Q: The target is a tissue inhibitor of metalloproteinase from Comamonadaceae: MKPIPTIFCATAMAWLAGNTYACSCKLASAEANAPQATVVFKGVVTEEIVDPANKNEYRALFRPTTIYKGDQAPAITVHTRGDQGSCGVRFAKGSEHMVFAFQSGQRLRTSLCSTWPISKSYAGHTAEVESHFNQRK

The starting design is an 80-residue minibinder: NLSEPEERDYFADLHRNLQQLGMPQSLVDVANKVASSESADLAAEFERFVAEAGLSDEERRQLLAVAAEYRAKHEELRRQ

Computed backbone of the complex, before any changes:
């Protein structure tokens, strides 16, 4: 007797899982990643601009509220990809983020793995950065 | 119900999480608009932007299901 193939109606199951990620990485930490970062800062997004020549390239302009590593500046521009498959990240204007930015040629770059919104869900990650840089005193 | 700062945190998290889940740009764009809004009532903005986006029934269901799941998680974190 041949087994009958099981047809799963799995559409609801995929959405209920909530743990499937297109970008699989651990978030940056100051302990592991501050030495390689060019700039580490907390800042508010003032603008997000798509490159008119390449719709997968974005730059976000930040007004920093705290610069933990790097030169003090009233504005910081950070480039990223817009596609989630490359661990790109889109930023919402007016939102505040912790950002690790890495020099790549003439540009600072970040990714979905190197930034997070300043919120309760990420409070532990934010506190680790702040504690790391306070311990240097 | 969440306070306004808690709603901003929630919608910032939703925007990020939709991206990490690889959701269609149409859904990410809705969350981006809400997270970018200067309104004091982001829940109302969410309802408005969902209605305006021209989402298919499937897209709307997906967005609302993810939003509900992450709201429940966010409320549990608030209680801890």
């Amino acid at each position: 007797m041949k087994p009958i193939p099981t047809i799963f109606c799995a559409t609801a199951m995929a959405w209920l899982a909530g743990n499937t990620y297109a970008c699989s990485c651990k978030l940056a930490s100051a302990e592991a990643n501050a030495p390689q970062a060019t700039v580490v800062f907390k800042g508010v997004v003032t603008e997000e601009i798509v490159d008119p020549a390449n719709k997968n390239e974005y730059r976000a302009l930040f007004r920093p509220t705290t610069i933990y590593k790097g030169d003090q500046a009233p504005a910081i521009t950070v480039h990223t990809r817009g596609d989630q498959g490359s661990c790109g990240v889109r930023f919402a204007k007016g939102s505040e983020h912790m950002v690790f930015a890495f020099q790549s040629g003439q540009r600072l770059r970040t990714s979905l793995c190197s930034t997070w919104p300043i919120s309760k869900s990420y409070a532990g990650h934010t506190a680790e950065v702040e504690s790391h840089f306070n311990q240097r005193k | 119900n969440l306070s306004e700062p808690e709603e901003r945190d929630y919608f910032a998290d939703l925007h990020r999480n939709l991206q990490q889940l690889g959701m269609p740009q149409s859904l990410v764009d809705v969350a981006n608009k809400v997270a970018s809004s200067e309104s004091a009532d982001l829940a109302a903005e969410f309802e408005r932007f969902v209605a305006e986006a021209g989402l298919s029934d499937e897209e709307r269901r997906q967005l609302l299901a993810v939003a509900a799941e992450y709201r429940a998680k966010h409320e549990e974190l608030r209680r801890q």

Where do they meet?

A: Binder helix 1 lies across target strands and loops, touching R90 to A92, L112, T115, P117 and S119 to Y122. Helix 2 meets the target's R90 to K93 loop, and helix 4 touches its S121. All structures and effects on binding here are a model's predictions, not measurements.

Q: With the start as the reference, what does S to F at binder position 36 do?

A: It is predicted to diminish binding sharply. S36, in helix 2, hydrogen-bonds to the backbone of target K93. A phenylalanine side chain cannot do that, which may be why the model finds no reliable placement.

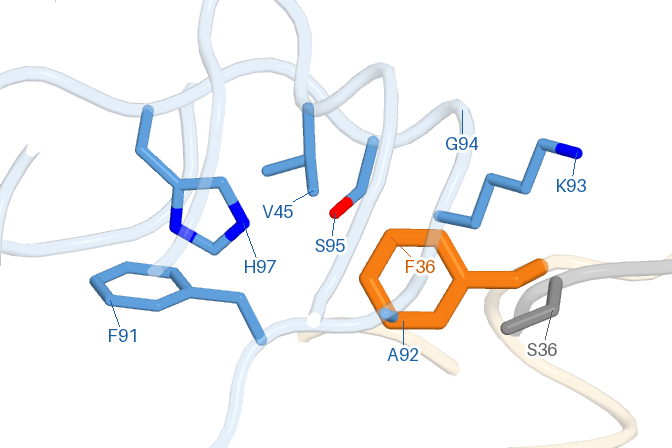
S to F at position 36, overlaid on the earlier pose near target A92 and K93, with the old side chain gray, the new one orange and target residues blue. Each close-up shows one of several predicted models, with close polar atoms joined by dashes; the text counts only contacts that most of the models share.

Q: What about D to E at position 29 with N to Y at position 32?

A: This design scores far below the reference. Binder D29 forms a salt bridge with target R90, while N32 hydrogen-bonds to the target's F91 backbone and touches A92. The new contacts are uncertain, and neither change can be blamed alone.

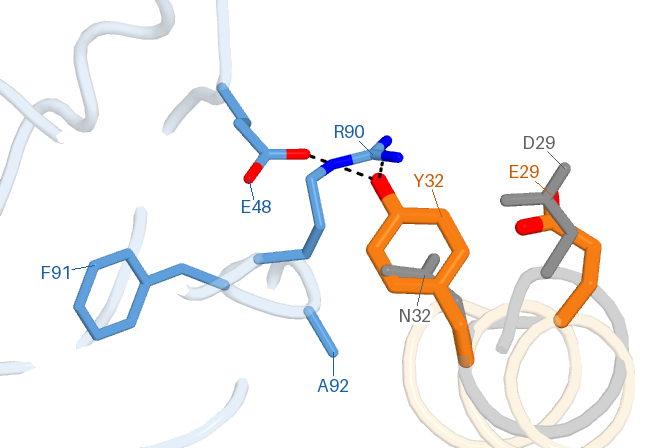
D to E at position 29 and N to Y at position 32, with target E48, R90, F91 and A92.

Q: And Q to Y at position 19 with L to M at position 21?

A: The model finds it much less likely to bind. Binder Q19 rests against target R90 and hydrogen-bonds to its backbone, whereas binder L21 only grazes target T20 to A22. Losing the glutamine's bond is a plausible cause, but the changes come together and the pose is unclear.

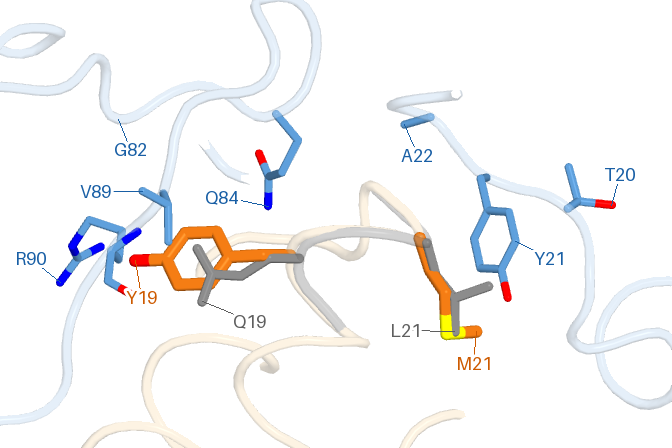
Q to Y at position 19 and L to M at position 21, overlaid on the earlier pose near target Y21 and R90.

Q: How does R to V at position 16 fare?

A: It is predicted to impair binding severely. R16, in helix 1, lies against target L112, P117 and Y122, hydrogen-bonding to Y122 and the backbones of L112 and T115. Valine is probably too short to span this patch, and no convincing complex emerges.

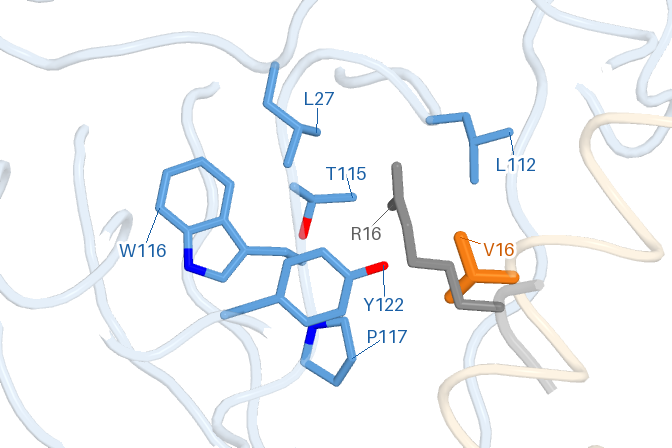
R to V at position 16, overlaid on the earlier pose near target L112, T115, P117 and Y122.

Q: What of S to A at position 36 with R to P at position 78?

A: Predicted binding is greatly diminished, and the binder's placement is uncertain. Alanine lacks the hydroxyl for bonding to target K93. Binder R78 has no lasting target contact, but proline could disturb helix 4, so either change may contribute.

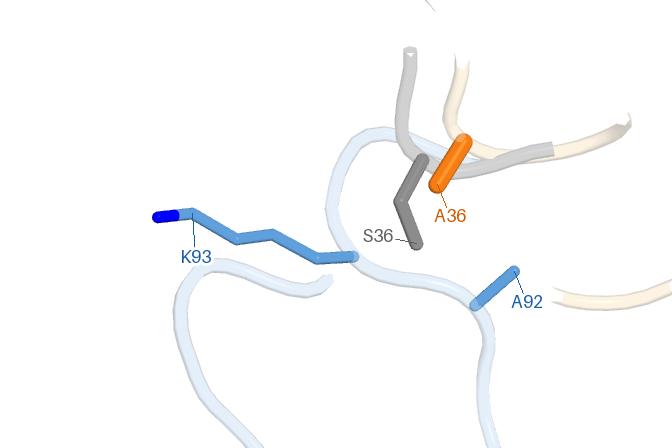
S to A at position 36, with target A92 and K93.

Q: And M to Y at position 23 with A to R at position 72?

A: That also scores far below the reference. Binder M23, in a loop, only brushes target Q84, and A72 makes no stable contact. The model cannot place the variant reliably, and these contacts do not explain why.

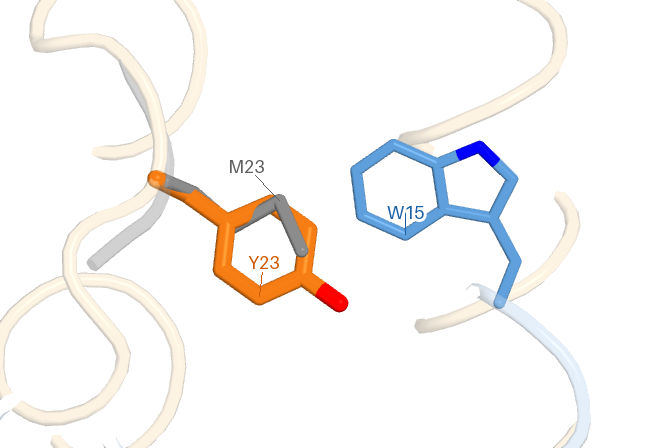
M to Y at position 23, overlaid on the earlier pose near target W15.

Q: What happens with R to F at position 16?

A: It is predicted to boost binding, and this design becomes the reference. The arginine's hydrogen bonds go, but the ring nestles against target H97, L112, T115, W116, P117 and Y122. This largely nonpolar, ring-rich patch seems to suit a broad aromatic side chain.

Elsewhere, binder N17 gains a hydrogen bond to target Y122, Q20 to the target's L112 backbone, and the M23 backbone to target Q84. Binder A12 loses its packing against target P117, and Q20 its backbone bond with target A22.

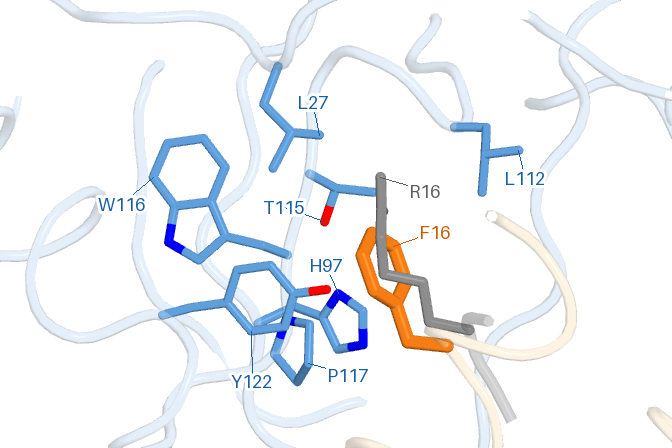
R to F at position 16, with target H97, L112, W116, P117 and Y122.

Q: From there, what about F to L at position 16 with L to E at position 77?

A: The design is far less likely to bind, by the model, and has no dependable pose. Leucine may fill the ring's patch poorly, while glutamate puts a charge where binder L77 leans on target K120 and S121. Their effects cannot be separated.

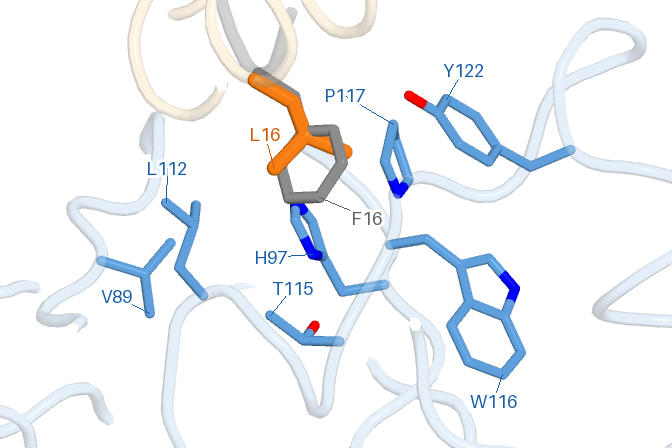
F to L at position 16, overlaid on the earlier pose near target L112, W116 and Y122.

Q: And Q to M at position 19?

A: It is predicted to impair binding heavily. Methionine is similar in size, but its side chain cannot donate a hydrogen bond to the target's R90 backbone. That suggests the amide matters, though the new contacts are unresolved.

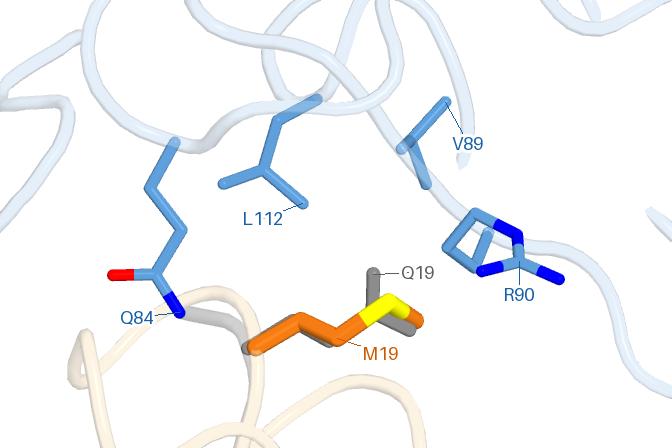
Q to M at position 19, overlaid on the earlier pose near target R90 and L112.

Q: How about D to E at position 9 with Y to E at position 70?

A: The pair scores above the reference, and both changes carry forward. In the outgoing reference, binder D9 simply touches target S119. E9 keeps that contact and hydrogen-bonds to the target's K120 backbone, perhaps helped by its extra length. Position 70 makes no consistent contact either way, but neither change can take sole credit.

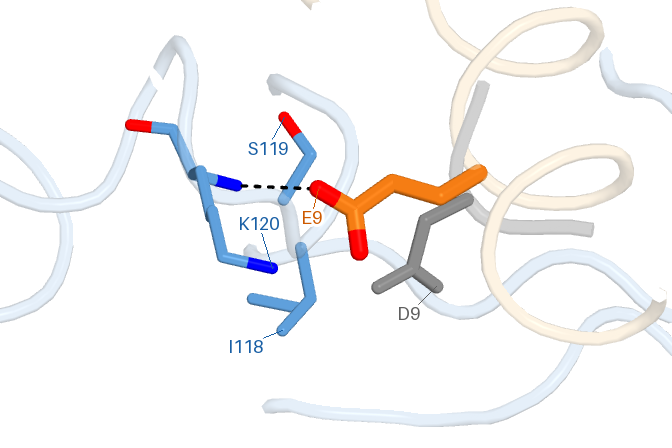
D to E at position 9, with target I118, S119 and K120.

Q: What does N to R at position 32 do?

A: Predicted binding is about unchanged, so the reference keeps N32. Asparagine touches target A92, while arginine also reaches R90 and F91. Repulsion from the positive R90 may offset the added packing.

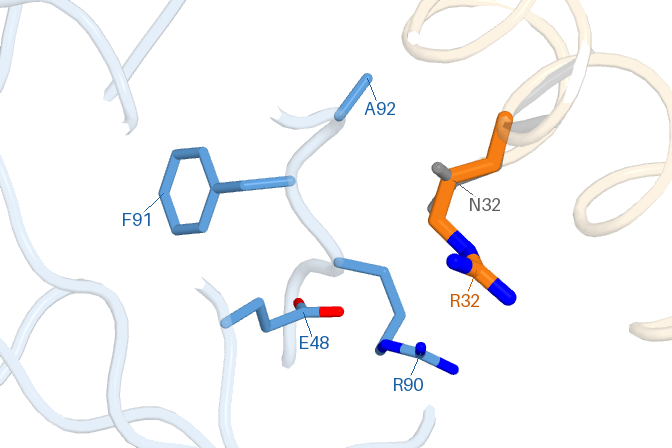
N to R at position 32, with target E48, R90, F91 and A92.

Q: What about S to F at position 36 on this reference?

A: It scores far lower. This time the ring is seen against target A92 and K93, but the hydrogen bond to the K93 backbone is gone. Packing appears to be a poor substitute.

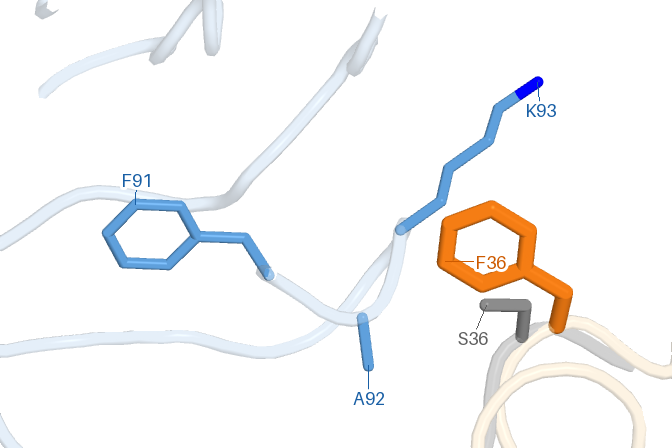
S to F at position 36, with target F91, A92 and K93.

Q: And H to Q at position 74?

A: It scores about level with the reference and is not kept. Binder H74 hydrogen-bonds to target S121 and glutamine loses that contact, so the bond seems dispensable.

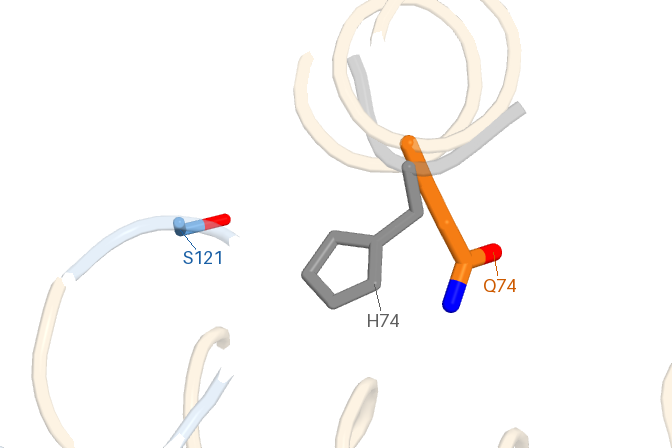
H to Q at position 74, with target S121.

Q: How does N to D at position 32 compare?

A: It is predicted to diminish binding. Aspartate trades contact with target A92 for a salt bridge to R90, but sits near the target's negative E48. Binder F16 also loses touch with target H97. Those costs may outweigh the bridge.

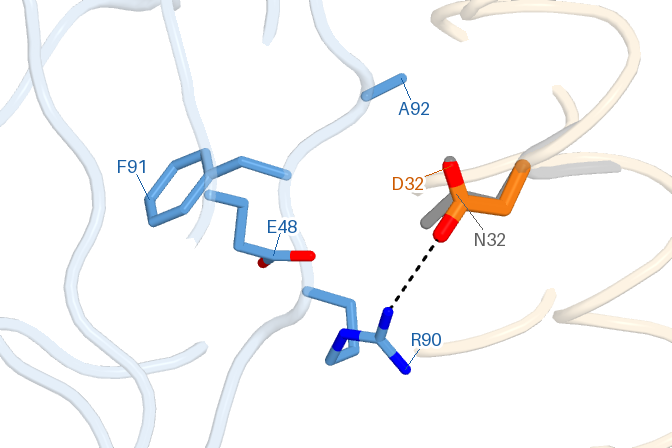
N to D at position 32, with target E48, R90 and A92.

Q: What about E to R at position 58?

A: The design is about as likely to bind, by the model, so E58 stays. Neither side chain engages the target steadily, which probably explains why reversing the charge matters little.

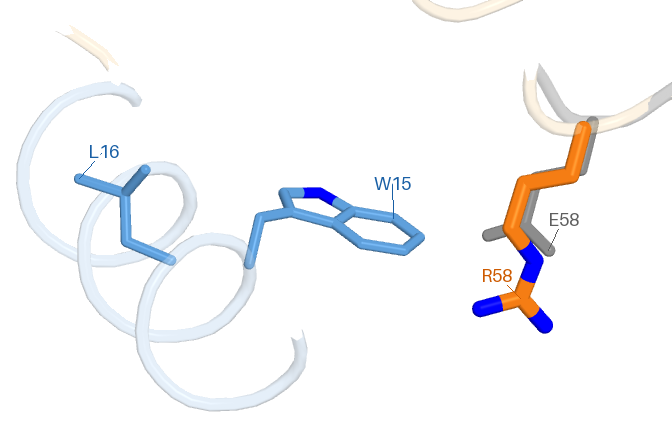
E to R at position 58, with target W15 and L16.

Q: And A to V at position 12?

A: It is predicted to improve binding and joins the reference. Alanine only skims target S95 and P117, whereas valine sits snugly against both, apparently filling spare room. Binder Q19 gains contact with target L112, while F16 loses target H97 and N32 loses target A92.

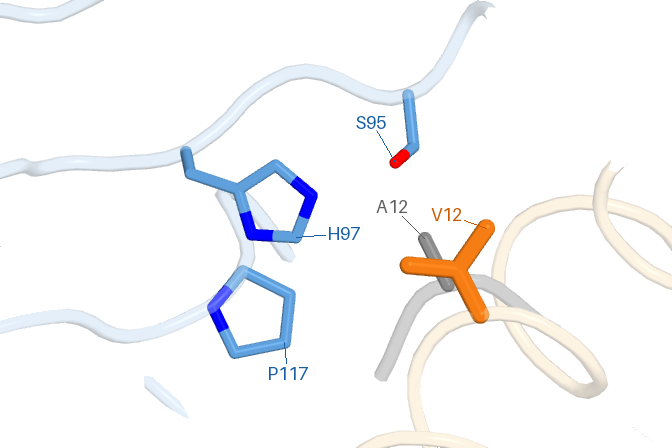
A to V at position 12, with target S95, H97 and P117.

Q: Which design is best overall?

A: The one carrying E9, V12, F16 and E70, which scores far above the start and has a confidently modelled interface: NLSEPEEREYFVDLHFNLQQLGMPQSLVDVANKVASSESADLAAEFERFVAEAGLSDEERRQLLAVAAEERAKHEELRRQ

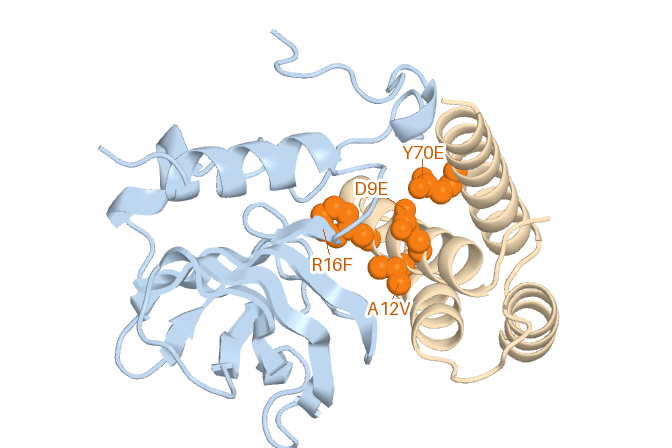
The whole final complex, with the target pale blue, the binder pale orange and side chains that differ from the start as orange spheres.

Q: What does this target want from a binder?

A: The predictions favor an interface carried by helix 1, with an aromatic ring at position 16 against target L112, W116, P117 and Y122, and a compact nonpolar valine at 12. Around these, they favor hydrogen bonds to the target's backbone: glutamine at 19 to R90, serine at 36 to K93 and, less certainly, glutamate at 9 to K120. Binder D13, H15, N17 and Q20 also make contacts, though no design varies them.

The predictions argue against valine at 16, methionine at 19, a bulky ring at 36, and aspartate at 32 beside target E48.